# A nanobody against a helix and strand surface of Gp10

The surface of Gp10 covered by this nanobody consisted of a helix, neighbouring strands and a short loop. Acidic side chains were scattered across it, interspersed with aliphatic groups and a tyrosine ring. All structures and binding changes described here came from computation, and none was measured in a laboratory.

Gp10 target sequence: MSALVVRNAIGSVGAAKGYAGAAATGAKSPYYVVSRVSGARDMAIGGATGGKSGVYQIDAYASTYTDADALADRVIERAYAAEQFSVGGVNDLPDDYSSDSGDFRVSLEISVEF

Starting nanobody sequence: QVQLVETGGGLVQAGGSLRLSCAASGRADSFSAMAWFRQAPGTEREFVALIFRAGTTVYADSVKGRFVISRDNDKNMAYLQMNSLKSEDTAIYYCGARFSGKNYNLLSPESYGYWGQGTQVTVSS

Computed backbone of the complex, before any changes:
């Protein structure tokens, strides 16, 4: 649920589609995936109507490291610009390369408040 | 060789205005973001505002509605218009710039690879 809100706020970045949870079967790079890592509800005055927060992993995939890195940079710009939530913190995560797909993965973790 | 130089600092009375400028030379047309940070004595360098190449802006809560960041990509300039100044705004203001890539926490000084020398802003009451 919350990963979809994050994906929707970021949207497609050029040719790169965003996915919530997992990429579609057969997805071709470039694309990115937003996955929920954890979540918490802030206590609000008057009950559970206050804001929510969560930690999300963003994985940017492309056929070169430079393109994956650039995609991650643009994804985070859109996250900072989003009206649906505020970005609190950002951590870089380890990158990866898959010889099976030929894709590089640049990963980061964001904390957000809705 | 990239060099950033801040200008426009000075002494101003509370409620007044100043406009800071940051001139980037060497290679500035590809910076993905430029930002202003500030540091008062005895404190850590604090995020003030940033602007992406495409024009998206982000502000610290303490300056929203009073400060306006802008940039001129053709002239490799970033500006900080500072209105309704308070004594709490007294600090050395630093311009930072970054190319795209790692260190994606743009509110942290570690995400900026190029810095100016800083310019002092002093707000008297």
């Amino acid at each position: 649920m919350s990963a979809l809100v994050v994906r929707n706020a970021i949207g497609s970045v050029g040719a790169a589609k965003g996915y919530a949870g997992a990429a579609a079967t057969g997805a071709k790079s470039p694309y990115y995936v937003v996955s929920r890592v954890s979540g918490a509800r802030d206590m609000a005055i008057g009950g559970a109507t206050g804001g929510k927060s969560g930690v999300y992993q963003i994985d940017a995939y492309a056929s070169t490291y430079t393109d994956a890195d650039a995609l991650a940079d643009r994804v985070i710009e859109r996250a900072y610009a989003a009206e649906q939530f505020s970005v609190g913190g950002v951590n870089d995560l380890p990158d990866d390369y898959s010889s099976d797909s030929g894709d590089f993965r640049v990963s980061l973790e964001i904390s957000v408040e809705f | 060789q990239v060099q950033l130089v801040e200008t426009g600092g000075g002494l101003v009375q509370a409620g007044g205005s100043l406009r800071l400028s940051c001139a980037a030379s060497g290679r500035a047309d590809s910076f993905s973001a430029m930002a202003w940070f500030r540091q008062a004595p005895g404190t850590e360098r604090e995020f003030v505002a940033l602007i992406f190449r495409a024009g998206t802006t982000v502000y610290a809560d303490s300056v929203k509605g009073r400060f306006v960041i802008s940039r001129d990509n053709d002239k490799n300039m970033a500006y900080l218009q500072m209105n309704s100044l308070k004594s709490e705004d007294t600090a050395i203001y630093y311009c930072g710039a970054r190319f795209s890539g790692k260190n994606y926490n743009l509110l942290s000084p570690e995400s900026y690879g190029y810095w100016g020398q800083g310019t002092q802003v002093t707000v008297s009451s």

Residues are numbered sequentially along each chain, without an antibody numbering scheme. In the starting model, the binder's CDR2 loop met the helix, with F52, T56 and V58 gathered around target E77, Y80 and A81. In CDR3, R98 and K102 formed salt bridges with target D73 and D95, respectively, while Y104 lay between the helix and the strands. A script chose the swaps, and each design was compared with the current lead, initially the starting nanobody.

## Design 1: F31→L + A54→G + E110→S

Scoring F31→L + A54→G + E110→S suggested better binding to Gp10. Binder positions 31 in CDR1 and 110 in CDR3 made no stable target contact before or after, and position 54 in CDR2 only grazed target E77 in both models.

The contacts therefore did not explain the gain. Glycine may have freed the CDR2 backbone, or losing a glutamate may have suited an acidic target, but no swap could be credited individually. All three were carried forward in the new lead.

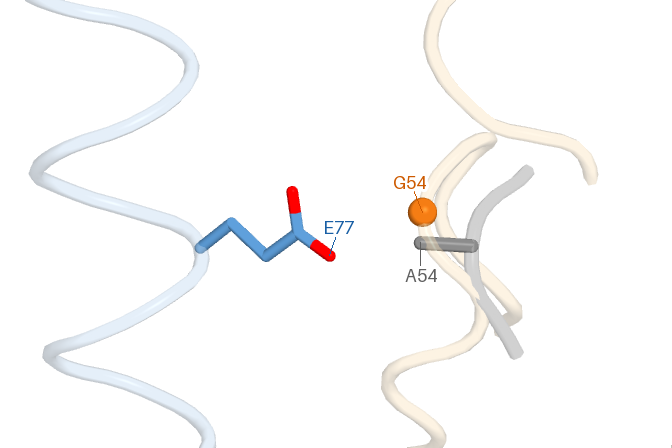
A54→G near target E77, with the old side chain in gray, the new one in orange and the target in blue. Each close-up shows one of several predicted models, with close polar atoms joined by dashes; the text counts only contacts that most of the models share.

## Design 2: S32→A + K102→Y + Y104→E

Benchmarked against the current lead, S32→A + K102→Y + Y104→E ranked far lower for predicted binding, and the model could not place the binder reliably.

In the lead, binder S32 in CDR1 hydrogen-bonded to target D73, and K102 paired with target D95. Binder Y104 hydrogen-bonded to target D69 and rested against A72, D73, V106 and L108. The swaps removed a hydroxyl, a positive charge and a well-surrounded ring while adding an acid among acids. Any of these could have contributed, and none was kept.

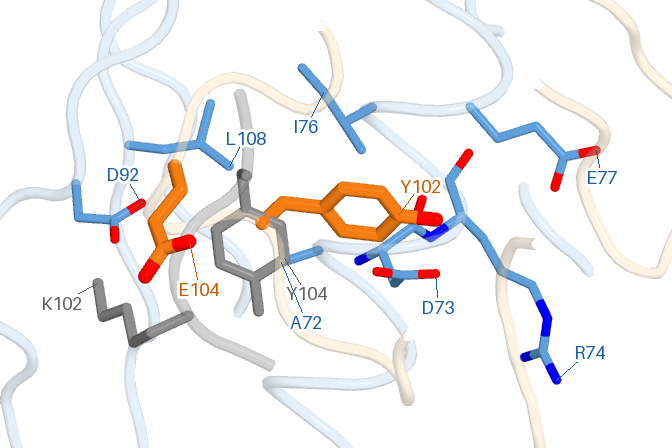
Y104→E and K102→Y laid onto the earlier pose, near target A72, D73, I76, D92 and L108.

## Design 3: L31→F + G54→A + S108→N

Introducing L31→F + G54→A + S108→N brought a decline in predicted binding. Binder positions 31 and 108 stayed free of lasting target contacts, and A54 brushed target E77 much as glycine had.

Two of these swaps reversed changes from design 1, which hinted that L31 or G54 was useful, although the accompanying CDR3 swap at 108 left this uncertain. The lead was unchanged.

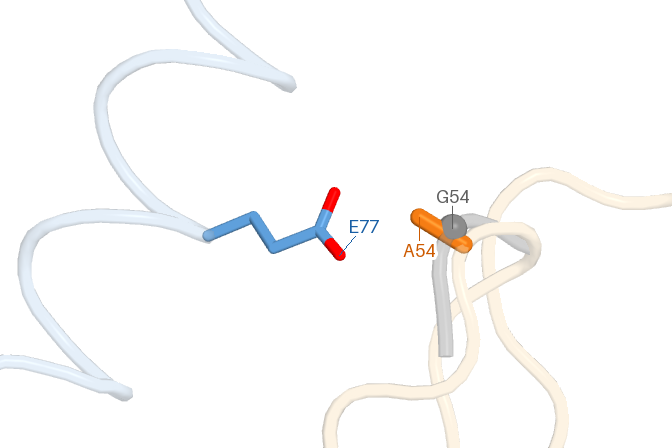
G54→A beside target E77.

## Design 4: V58→L + N103→L + Y104→N

In this model, V58→L + N103→L + Y104→N appeared to leave the binder far worse at binding, with no dependable placement on Gp10.

Binder V58 had rested on target Y80, and N103 had made a backbone hydrogen bond to target D92. Asparagine at 104 could still offer hydrogen bonds but lacked tyrosine's reach and broad nonpolar face. Losing that ring was a plausible cause, though the two leucines could not be excluded. The design was set aside.

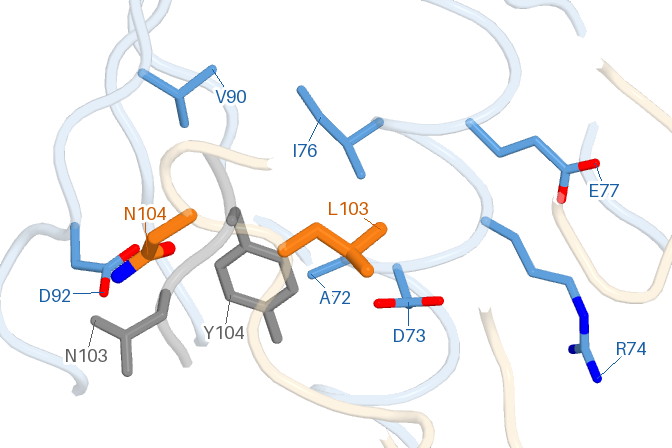
Y104→N and N103→L superimposed on the earlier pose, near target A72, D73, I76, V90 and D92.

## Design 5: S111→A

According to the model, S111→A likely enhanced binding. Neither serine nor alanine at this CDR3 position made a stable contact with Gp10, yet the interface shifted elsewhere.

Binder F52 gained contact with target I76, and the backbones of G55 and T56 formed hydrogen bonds to target E77. In exchange, binder N103 lost its bond to target D92, Y104 left target V106, and N105 left target V90. The swap presumably acted indirectly, by letting CDR2 settle more closely on the helix. A111 was carried forward in the new lead.

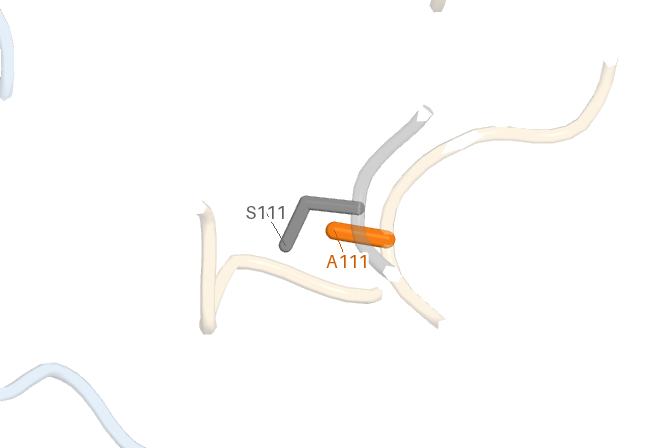
S111→A, with no target residue close enough to be drawn.

## Design 6: F52→W + L107→I

Scoring F52→W + L107→I pointed to poorer binding. Tryptophan at binder position 52 touched the same target residues as phenylalanine, I76, E77 and Y80, and position 107 in CDR3 remained at the fringe of target Y80.

However, the backbone bonds from binder G55 and T56 to target E77 disappeared, as did T56's contact with target Y80, while binder N105 returned to target V90. The larger ring may have displaced CDR2, although its effect was not isolated. Neither swap was retained.

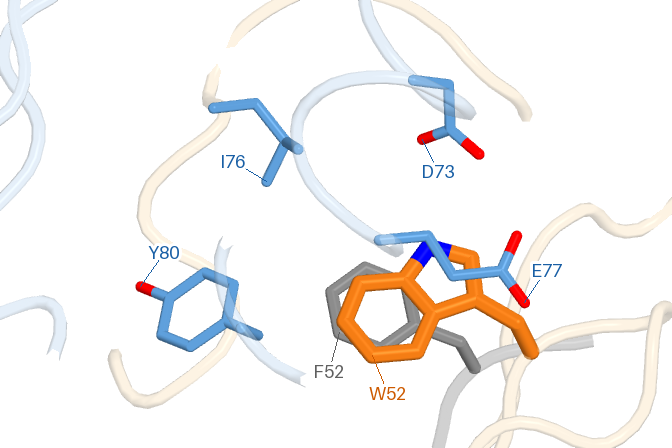
F52→W beside target D73, I76, E77 and Y80.

## Design 7: G55→P

Set against the current lead, G55→P ranked lower for predicted binding. Binder G55 had hydrogen-bonded to target E77 through its backbone, whereas proline only skimmed that residue.

Proline has no amide hydrogen to donate to a carboxylate and also restricts the backbone, which probably explained the loss. Binder T56 gave up its own backbone bond and its contact with target Y80, and F52 withdrew from target I76. Renewed contact between binder N105 and target V90 did not compensate, and glycine stayed.

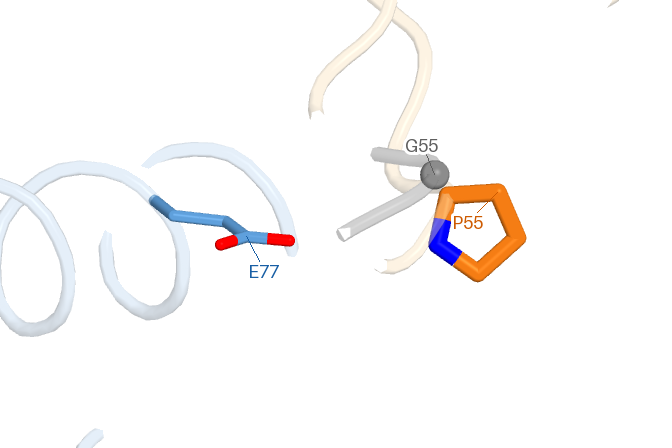
G55→P next to target E77.

## Design 8: S32→A + G55→S + K102→N

With S32→A + G55→S + K102→N came a steep decline in predicted binding. None of the new residues held a stable target contact.

Binder K102 had lain against target D92, hydrogen-bonded to the backbones of L93 and S107, and formed a salt bridge with D95. Asparagine was probably too short to do the same, and it carried no charge. The backbone bonds from binder positions 55 and 56 to target E77 also went, along with S32's marginal contact with target D73, although binder L106 gained a hold on target Y80. With both ends of the interface disturbed, no single cause stood out, and the lead remained.

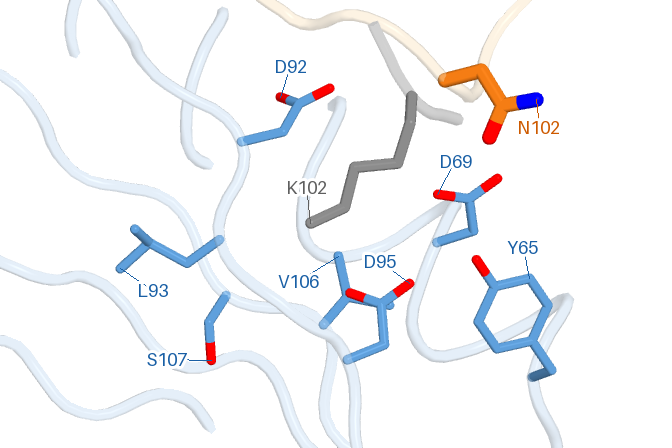
K102→N near target D69, D92, L93, D95 and S107.

## Design 9: Y104→D

In the model, Y104→D appeared to leave the binder much worse at binding. Binder Y104 had nestled among target A72, D73, I76 and L108, with hydrogen bonds to D69 and D92. The variant adopted a different pose, in which D104 made backbone hydrogen bonds with target Y80 and V90.

This swap isolated the importance of the tyrosine. A short carboxylate could hardly fill a partly hydrophobic site and was probably repelled by the bordering aspartates. Loss of the ring would also fit designs 2 and 4. Y104 was retained.

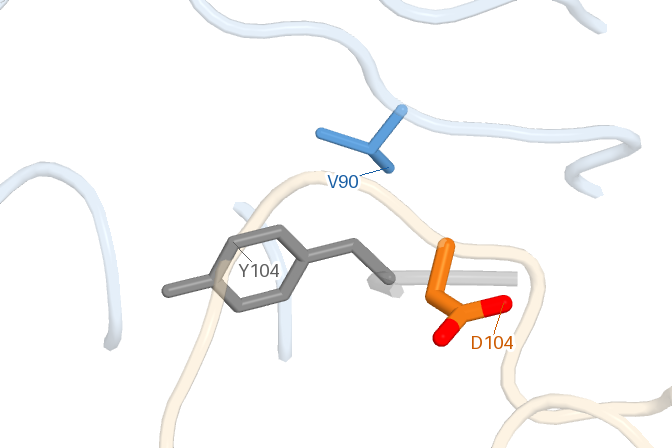
Y104→D near target V90, with the old binder laid onto the new pose.

## Design 10: F52→Y + T56→S + Y104→D

From what the model indicated, F52→Y + T56→S + Y104→D likely diminished binding severely, and no trustworthy pose emerged.

Tyrosine added a hydroxyl to the binder ring lying against target I76, E77 and Y80. Serine removed a methyl group from binder T56, which had touched target E77, Y80 and A81. Because Y104→D had caused a large predicted loss alone, little could be learned about these CDR2 swaps. The lead stood.

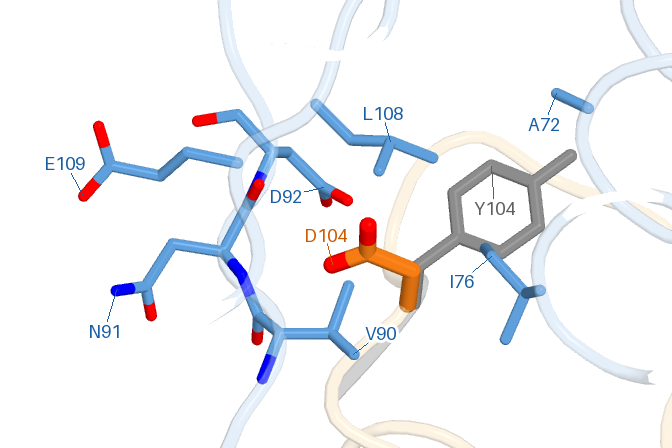
Y104→D laid onto the earlier pose, near target A72, I76, D92 and L108.

## Design 11: S30→G + G54→S + K102→R

Scoring S30→G + G54→S + K102→R suggested much poorer binding. Binder position 30 in CDR1 stayed out of stable contact. R102 kept the salt bridge to target D95 and added one to D92, but lost the bond to the backbone of target S107.

Binder S54 hydrogen-bonded to target E77, but the backbone bonds that G54, G55 and T56 had made to it vanished, and F52 left target I76. The new salt bridge and added contacts from binder N105 and L106 apparently could not offset these losses. The swaps were discarded.

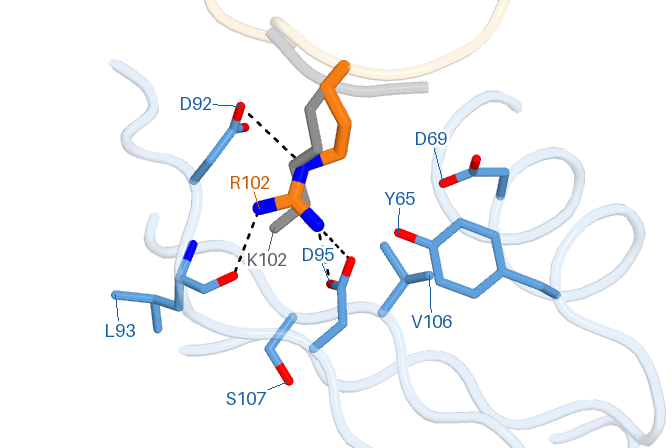
K102→R near target D92, L93, D95 and S107.

## Design 12: R53→W + G101→T

Compared with the current lead, R53→W + G101→T ranked higher for predicted binding. Binder position 53 in CDR2 had no persistent target contact with either side chain, and position 101 in CDR3 stayed at the edge of target D69.

The contacts offered no explanation. Threonine may have stiffened CDR3, or tryptophan may have supported the neighbouring loops, but neither was tested alone. Both were carried forward in the new lead.

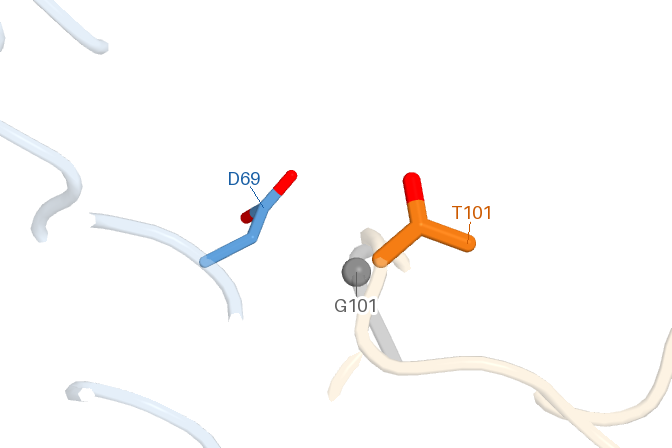
G101→T beside target D69.

## Design 13: G54→N

Introducing G54→N produced a sharp fall in predicted binding and left the binder's position unresolved. In the lead, the backbone of binder G54 hydrogen-bonded to target E77.

A side chain here may have crowded the turn or disfavoured the shape that presented its backbone to the glutamate. That reading also fitted the alanine and serine in designs 3 and 11, although both still allowed a pose and came with other swaps. Glycine was kept.

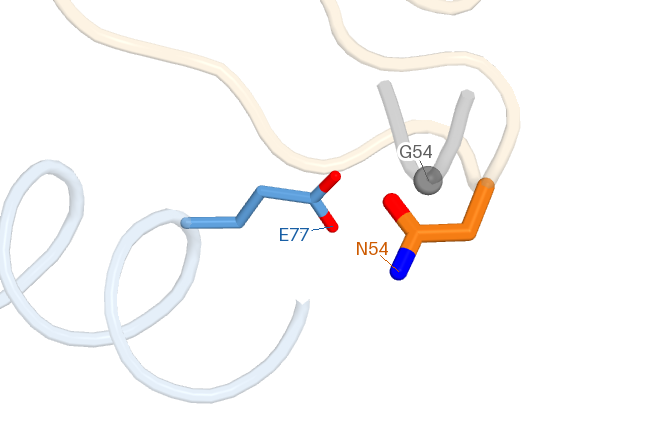
G54→N beside target E77.

## Design 14: F52→L + L107→K

As modelled, F52→L + L107→K appeared to leave the binder far worse at binding, and no credible complex formed.

Leucine kept binder position 52 hydrophobic but lacked the flat ring that had met target I76, E77 and Y80. Lysine placed a charge where binder L107 had lightly touched target Y80. Either could have unsettled this patch, and neither was adopted.

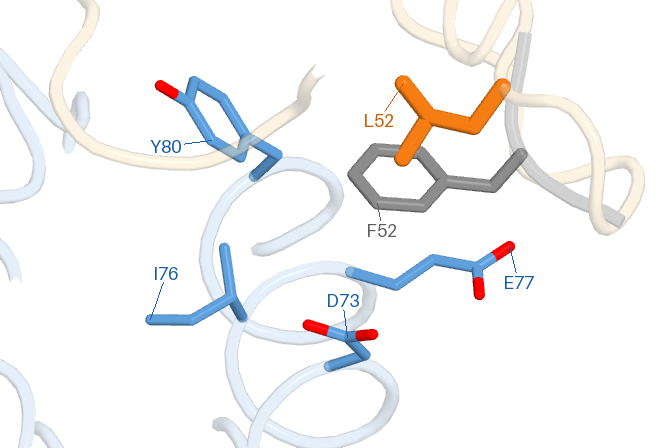
F52→L near target D73, I76, E77 and Y80.

## Design 15: R98→S + K102→R

By the model's account, R98→S + K102→R likely diminished binding. Serine at binder position 98 lost the salt bridge to target D73, and the pose changed.

Binder R102 now paired with target D69, D73 and D92 and touched I76, abandoning lysine's links to target L93, D95 and S107. As in design 11, additional salt bridges did not bring a better prediction, suggesting that the placement of charge mattered. The lead was unchanged.

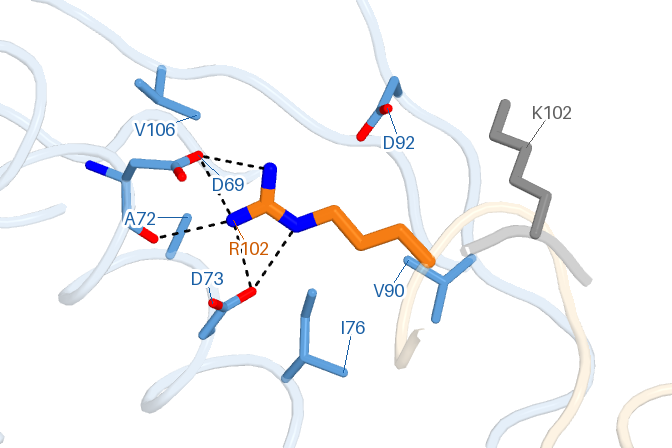
K102→R near target D69, D73, I76 and D92, with the old binder laid onto the new pose.

## Design 16: F52→Y + V58→N + S100→T

Scoring F52→Y + V58→N + S100→T indicated far poorer binding, without a convincing pose.

Binder F52 and V58 had given target Y80 nonpolar neighbours, and both replacements added polar groups that may have been costly to bury. Threonine also added bulk where binder S100 lay against target D73. The effects could not be separated, and the swaps were dropped.

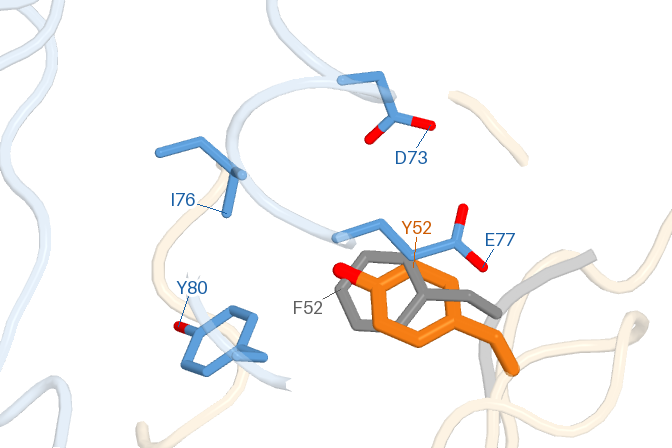
F52→Y near target D73, I76, E77 and Y80.

## The final design

Design 12 was the best overall, carrying F31→L + R53→W + A54→G + G101→T + E110→S + S111→A. Its predicted binding was far better than that of the starting nanobody, and its interface was modelled with confidence.

Final nanobody sequence: QVQLVETGGGLVQAGGSLRLSCAASGRADSLSAMAWFRQAPGTEREFVALIFWGGTTVYADSVKGRFVISRDNDKNMAYLQMNSLKSEDTAIYYCGARFSTKNYNLLSPSAYGYWGQGTQVTVSS

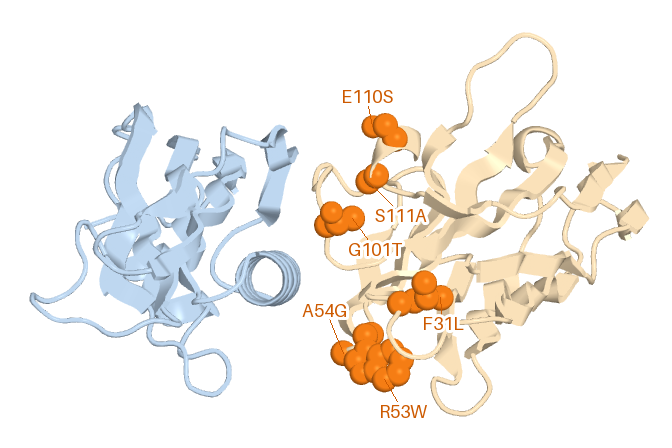
The final complex, with Gp10 in pale blue, the binder in pale orange and the side chains that differ from the start as orange spheres.

## What Gp10 wanted from a binder

The predictions favoured tyrosine at binder position 104, with its ring among target A72, I76 and L108 and hydrogen bonds to D69 and D92. They also favoured glycines at binder positions 54 and 55, whose backbones joined T56 in holding target E77. Single swaps at 54, 55 and 104 supported these preferences directly.

Evidence from combined swaps favoured keeping binder F52 and V58 as nonpolar partners for target Y80, and K102 reaching to target D95. At target D73, it favoured the charge of binder R98 and the small polar side chains of S32 and S100.

The changes to avoid, on these predictions, were short polar or acidic residues at 104, added bulk or proline in the CDR2 turn, and replacements for F52 or K102, even similar ones. The predicted gains came from swaps at the rim of the interface or outside it, with the principal contacting side chains left in place.